Researcher: The target is a BlaI/MecI/CopY family transcriptional regulator from Peptostreptococcaceae.

Target sequence: MNFNIKRLPDGEFSIMKIIWGLNPPITTHDISQSSNFDVNLKPQTVLTILARLTEKGFLTSERKGKERLYTPIISEKEYLDIETGDFLHRYSGNSMGSLIKTLCNESKLTKQDLDDLKIWFSKKE

Starting minibinder: MSVEEKLYAALEMPPEERLRRLEAYRDIVEEMIRERGISDGLIHLLGFLIGAIAEAREKIREEARQ

Structure prediction before any mutation:
């Protein structure tokens, strides 16, 4: 089965991040009890996100009584390896120095990201 | 120094310091992703850092065989 492993929107990634920190099988109650859960998310929004994640191949779900149980199909490490691997594969013949030019000159980092990275990297120097 | 200049400077370091610096940068980018979510830029930067770390580790192994 081919899974559609594409970049997750921020809301979906935040929910997956919570799920990856829990022991499957996982309910919506388990998600809402996480310290990382955005209490402003309405229950219907969480259900919509879970349905999208299931459709995209990140979760399996099964109904047990009144509730759905969710189980992640891939780990956080596997997801990040896939996402970062696409970049490395596209430029696999290039030196690390040449990749810096591609990374910085293609303007995929926002100005706010660049400003913050400049400061945060300086703290580790 | 800009982010671009910082990345070049890190690659010019001796392999052990390069690795330590790149691992610190990788940890920062992972934290930004956790706080702000994924973007193309942050994922590509993370991918670059992972590749550069692997290359630094290989260089350390090569020098240990001398």
């Amino acid at each position: 089965m081919n899974f559609n492993i594409k970049r997750l929107p921020d809301g979906e990634f935040s929910i997956m991040k919570i799920i990856w920190g829990l022991n499957p099988p996982i309910t919506t109650h388990d998600i809402s009890q996480s310290s990382n859960f955005d209490v402003n998310l309405k229950p219907q929004t969480v259900l919509t996100i879970l349905a999208r994640l299931t459709e995209k191949g990140f979760l399996t779900s099964e109904r047990k009584g009144k509730e759905r149980l969710y189980t992640p199909i891939i780990s956080e490490k596997e997801y990040l390896d896939i996402e970062t691997g696409d970049f490395l594969h596209r430029y696999s013949g290039n030196s690390m120095g040449s990749l810096i030019k591609t990374l910085c000159n293609e303007s995929k980092l926002t100005k706010q990201d660049l400003d913050d990275l400049k400061i945060w990297f300086s703290k580790k120097e | 120094m800009s982010v671009e200049e910082k990345l070049y400077a890190a690659l010019e370091m001796p392999p052990e310091e390069r690795l330590r610096r790149l691992e610190a940068y990788r940890d920062i980018v992972e934290e930004m992703i956790r706080e702000r979510g994924i973007s193309d830029g942050l994922i590509h930067l993370l991918g670059f850092l992972i590749g550069a770390i692997a290359e630094a580790r290989e260089k350390i192994r090569e020098e240990a065989r001398q």

Modeller: All structures and binding effects here are computed predictions, not experimental measurements.

Researcher: True or false: a candidate with I28V and E35R would outperform the starting binder.

Modeller: True, it is predicted to bind better, and both swaps carry forward. On binder helix 2, the smaller V28 still meets target W120, F121 and K124. Binder E35 only grazed target W120, whereas R35 packs against it. Arginine's flat charged group suits an aromatic ring, though either swap could be responsible.

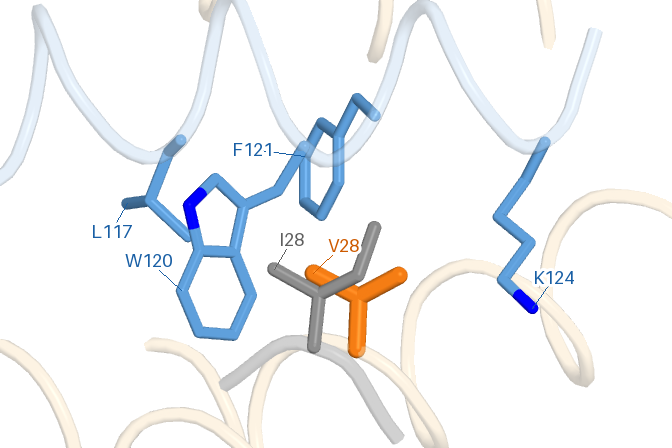
I28V beside target L117, W120, F121 and K124, with the old side chain gray, the new one orange and target residues blue. In every panel, a dashed line is a polar contact in that particular model; some don't hold up in repeat predictions, and the text doesn't count them.

Researcher: Say we add Y8L, R34E and R35E. Gain, loss, or no real change?

Modeller: A predicted loss. On binder helix 1, L8 still touches target I100 but lacks tyrosine's hydrogen bond to the target's G97 backbone. On helix 2, E34 loses a backbone hydrogen bond to target K17, while E35 stays against target W120. The lost bonds or the two charge reversals could explain it.

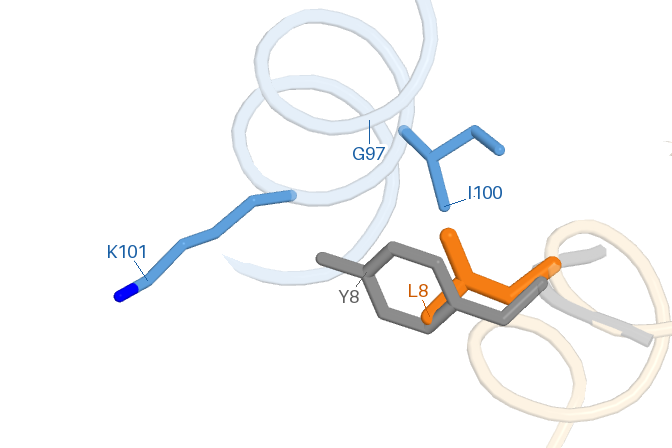
Y8L with target G97, I100 and K101.

Researcher: True or false: compared with the best design so far, R35K with I38V changes binding very little.

Modeller: True in the model, so neither is kept. Binder K35 rests on target W120 as arginine did. In the binder's loop, V38 gives up isoleucine's contacts with target R7, F13 and Y79. The contacts don't explain why that costs so little.

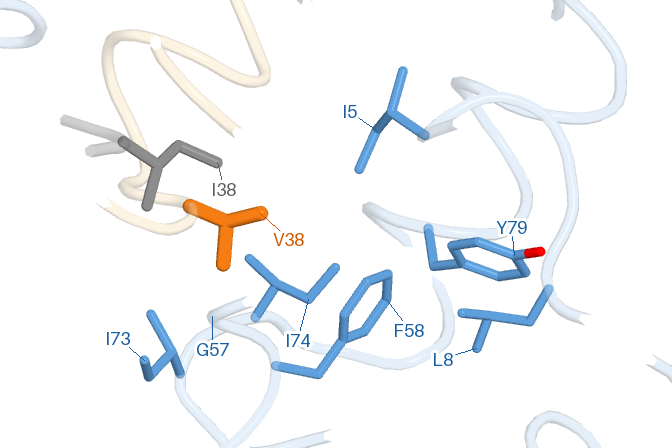
I38V with target residues including I5, L8 and Y79.

Researcher: Does the V28D candidate lose affinity?

Modeller: Yes, predicted affinity is lost. Binder D28 keeps valine's neighbors, target W120, F121 and K124, and even forms a salt bridge with that lysine. Stripping water from a carboxylate beside two aromatic rings probably costs more than the bridge repays.

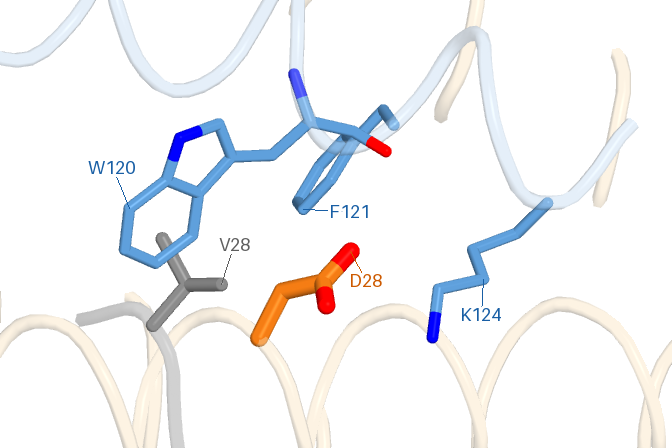
V28D beside target W120, F121 and K124.

Researcher: Tell me what D40H does to the interaction.

Modeller: It tightens the modelled interaction and joins the best design so far. At the start of binder helix 3, D40 formed salt bridges with target R7 and K108. Histidine still touches both, adds target F13 and Y79, and hydrogen-bonds to that tyrosine. A polar ring seems to suit this partly aromatic patch better than a negative charge.

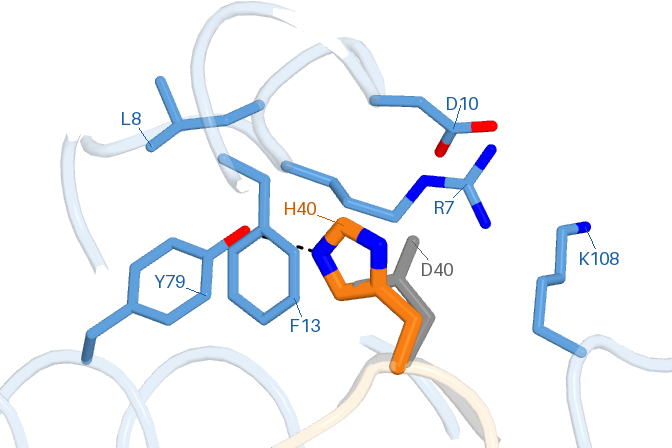
D40H, with the old binder laid onto the new pose, near target R7, F13, Y79 and K108.

Researcher: What do E4D, I33E and R36K do to affinity?

Modeller: They lower predicted affinity sharply. On binder helix 1, the shorter D4 retains target C104 but loses target I100 and a hydrogen bond to N105. On helix 2, K36 keeps the salt bridges to target D113 and D116 with less packing. Binder E33, like isoleucine, only brushes target L80, but puts a charge near that nonpolar residue. No swap can be blamed individually.

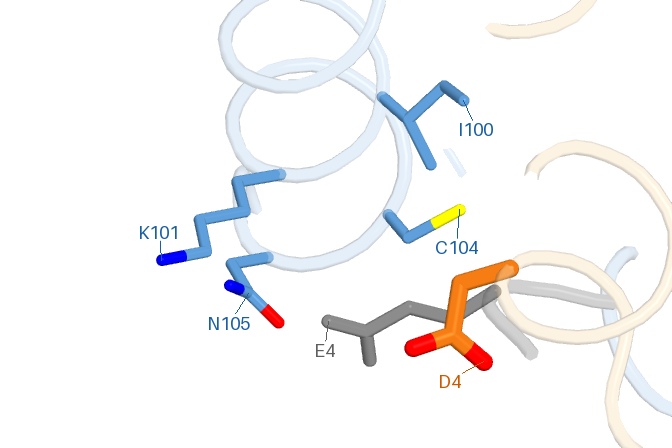
E4D with target I100, K101, C104 and N105.

Researcher: True or false: V3Y would outperform the best design so far.

Modeller: False, they are expected to tie, so valine stays. On binder helix 1, tyrosine keeps target L114, L117 and F121 and reaches C104 and L109, but leaves K118. Binder E4 also loses target I100, so gains and losses may cancel.

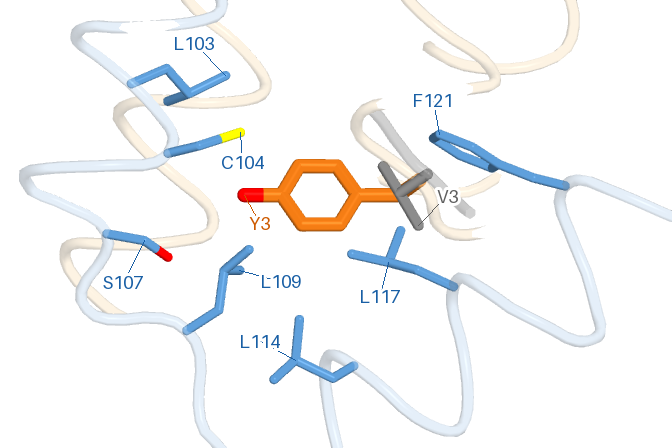
V3Y among target C104, L109, L114, L117 and F121.

Researcher: Suppose we introduce V3I and G51S. Gain, loss, or no real change?

Modeller: No real change is predicted, and neither is adopted. Binder I3 meets the same target residues as valine: L114, L117, K118 and F121. On helix 3, S51 only skims target L88 and M96, as glycine did. Neither finds a new partner.

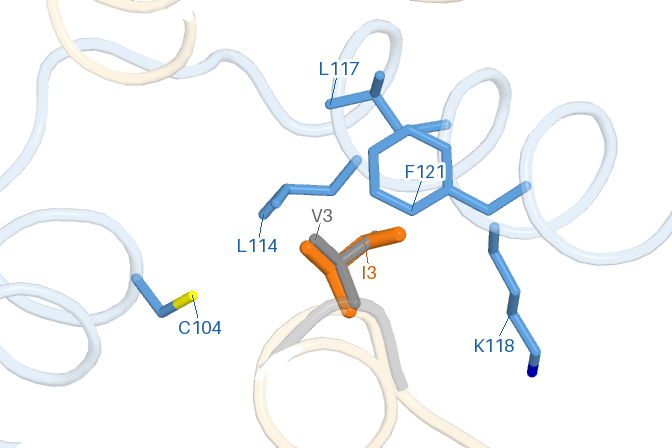
V3I with target L114, L117, K118 and F121.

Researcher: True or false: S2T, G47A and F48Y together change binding very little.

Modeller: False; predicted binding improves, and all three carry forward. On binder helix 3, A47 settles against target T84 and F87, which glycine hardly reached; alanine also generally stabilizes helices. Binder Y48 preserves phenylalanine's packing with target M96, L99, I100 and L103, and its hydroxyl adds a hydrogen bond to the M96 backbone. Meanwhile, binder Y8 loses its bond to target G97. Binder position 2 has no stable contact before or after, so the helix swaps are likelier contributors, though neither is isolated.

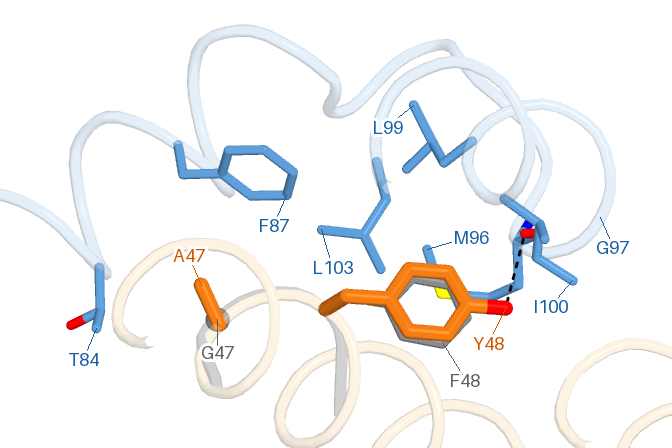
F48Y and G47A with target T84, F87, M96, L99, I100 and L103.

Researcher: Does a candidate with Y8W and L45K lose affinity?

Modeller: Yes, the predicted loss is large. Binder Y8 lay against target I100, and L45, on binder helix 3, against target L117. The candidate cannot be placed reliably on the target, so its contacts are unknown. Burying lysine in a hydrophobic patch is a plausible cause, but tryptophan's bulk may matter too.

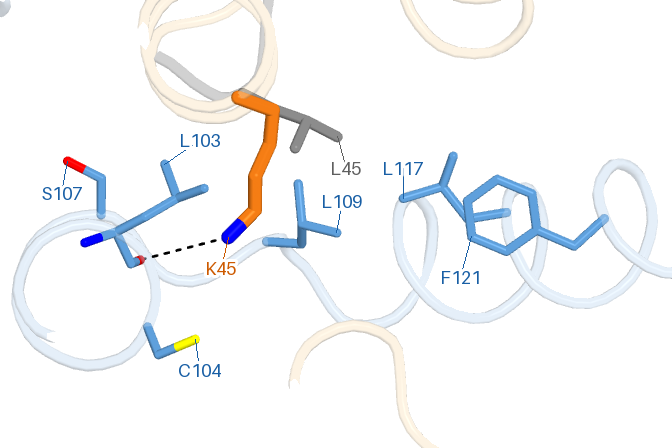
L45K with target L103, L109, L117 and F121.

Researcher: Describe what E23R, M32L and I53M do to the interaction.

Modeller: Nothing notable; the modelled interaction holds, and the swaps are left out. On binder helix 2, L32 retains methionine's contacts with target L117 and W120 but not D116. Binder positions 23 and 53 make no lasting target contact in either form, which may explain their tolerance.

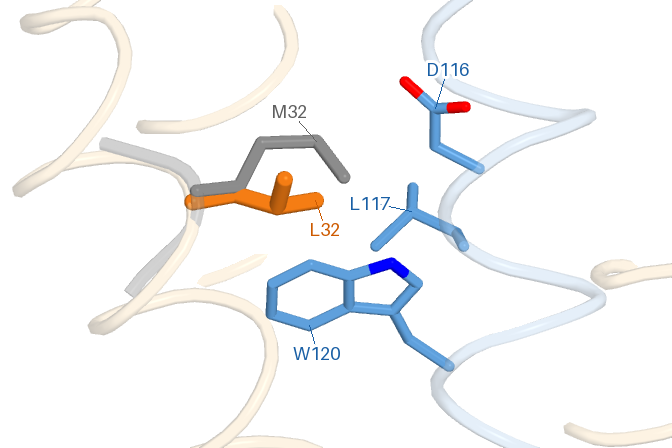
M32L beside target D116, L117 and W120.

Researcher: What do K6R and R21K do to affinity?

Modeller: They lower it in the prediction. On binder helix 1, R6 keeps the salt bridge to target E125 but loses lysine's hydrogen bond to target S122 and packing with K118. On helix 2, K21 scarcely reaches target E125, where arginine rested. Both swaps preserve charge, suggesting that shape and reach matter here.

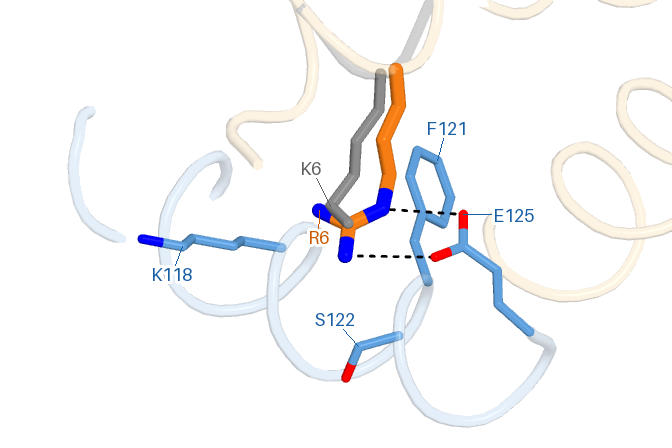
K6R with target K118, F121, S122 and E125.

Researcher: True or false: M32L alone would beat the best design so far.

Modeller: False, the prediction is a tie, and methionine remains. Here binder L32 touches target D116 and L117 while losing W120. Another hydrophobic side chain of similar size appears sufficient.

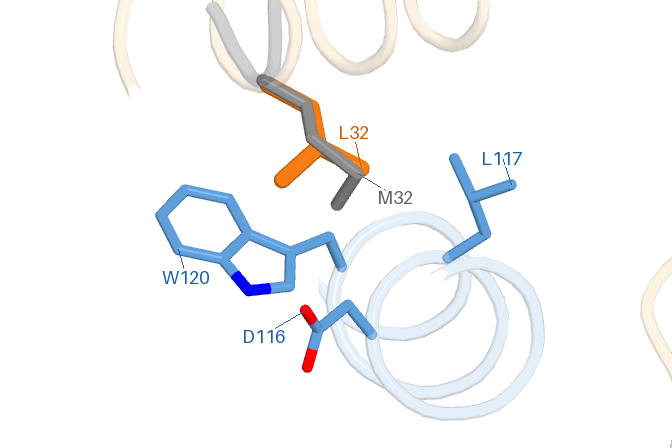
M32L near target D116, L117 and W120.

Researcher: Say we build in K6Q, M32L and L49F. Gain, loss, or no real change?

Modeller: No real change in computed binding, so none carries forward. Binder Q6 trades lysine's salt bridge with target E125 for a hydrogen bond, and bonds to the target's K118 backbone instead of S122. Binder L32 keeps only target L117. On helix 3, F49 reaches target F121, where leucine had no stable contact, without a net benefit.

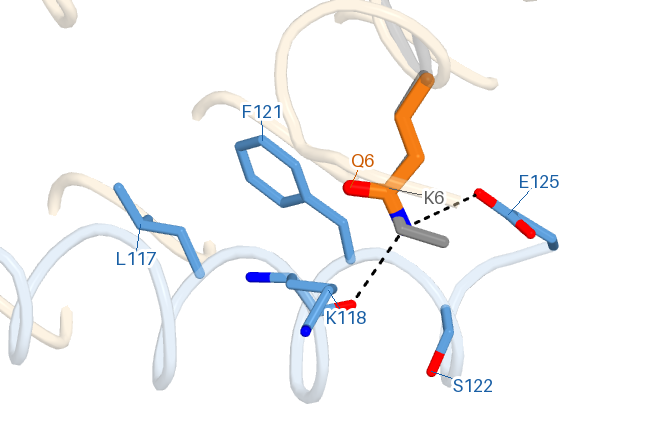
K6Q with target K118, F121, S122 and E125.

Researcher: True or false: E4V, Y8L and L45F leave binding nearly unchanged.

Modeller: False; predicted binding deteriorates. Binder V4 still meets target I100 and C104, and binder L8 still meets I100. Binder F45 extends beyond target L117 to L103, L109 and F121. The contacts don't explain the decline, although the larger ring might crowd that patch.

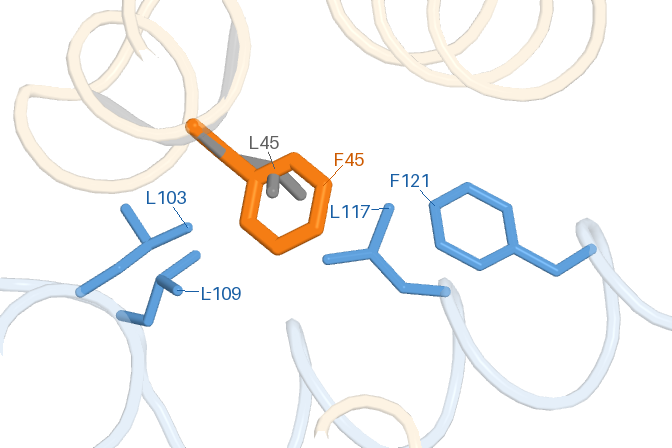
L45F among target L103, L109, L117 and F121.

Researcher: Does K6Q alone lose affinity?

Modeller: No, predicted affinity is preserved, though without a gain lysine stays. Binder Q6 remains against target F121 and again hydrogen-bonds to target E125 and the K118 backbone. Those bonds may compensate for the salt bridge, so a positive charge seems optional here.

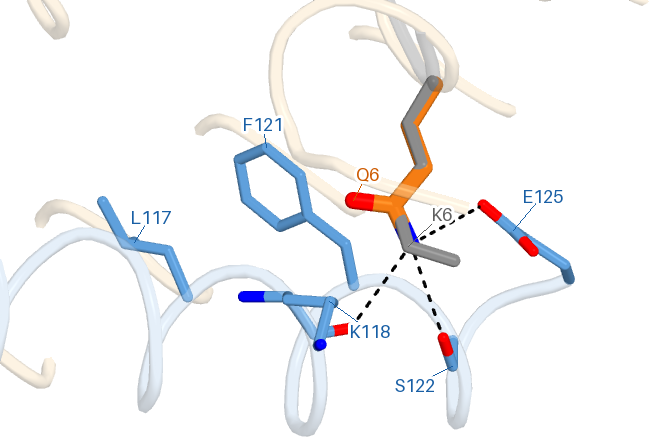
K6Q beside target L117, K118, F121, S122 and E125.

Researcher: What do E4M and L11R do to affinity?

Modeller: They greatly lower expected affinity. On binder helix 1, E4 touched target I100 and C104, while L11 covered target M96 and I100. No dependable bound arrangement emerges for this candidate. Arginine on that hydrophobic surface is a reasonable suspect, but its effect cannot be separated from E4M.

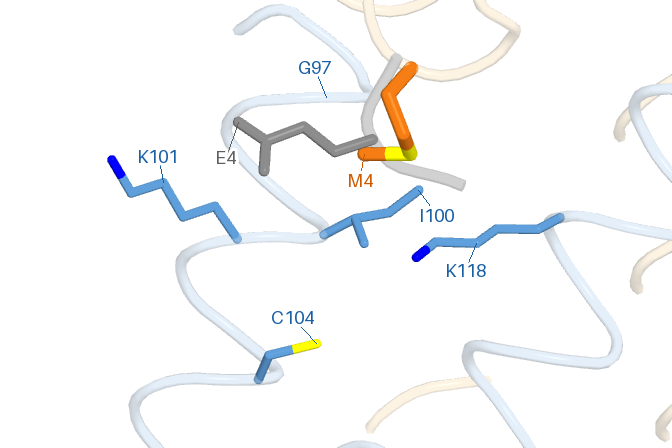
E4M with target G97, I100, K101 and C104.

Researcher: Which design is best overall?

Modeller: The one carrying S2T, I28V, E35R, D40H, G47A and F48Y. It is predicted to bind far better than the start, with a confidently modelled interface.

Final sequence: MTVEEKLYAALEMPPEERLRRLEAYRDVVEEMIRRRGISHGLIHLLAYLIGAIAEAREKIREEARQ

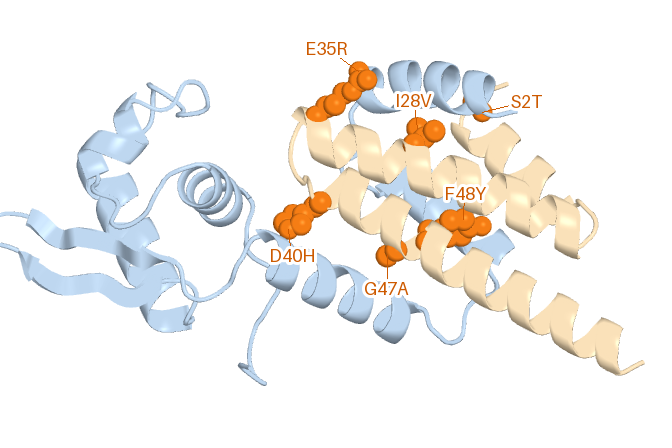
The final complex, with the target pale blue, the binder pale orange and side chains that differ from the start as orange spheres.

Researcher: What does this target want from a binder?

Modeller: The predictions favor hydrophobic cover across all three binder helices. Binder L7, Y8, L11 and Y48 cover the patch around target M96 and I100, with the Y48 hydroxyl bonding to backbone. Binder V3, M32 and L45 meet target L117, and positions 3 and 32 tolerate other hydrophobic side chains. A small alanine at binder position 47 fits target T84 and F87. Beside target W120, the favored pairing is a nonpolar residue at binder position 28 and a long basic one at 35.

Around that core, they favor histidine at binder position 40 for target F13 and Y79, and lysine or glutamine at binder position 6 for target E125. The best design also retains binder R21 against target E125, binder R36 bridging target D113 and D116, and binder E4 against target I100 and C104.

Avoid aspartate at binder position 28 and, less certainly because other swaps accompany them, charges at 11, 33 or 45, phenylalanine at 45, leucine at 8 and acids at 34 and 35. Neither extra contacts nor conserved charge guarantees that predicted binding will hold.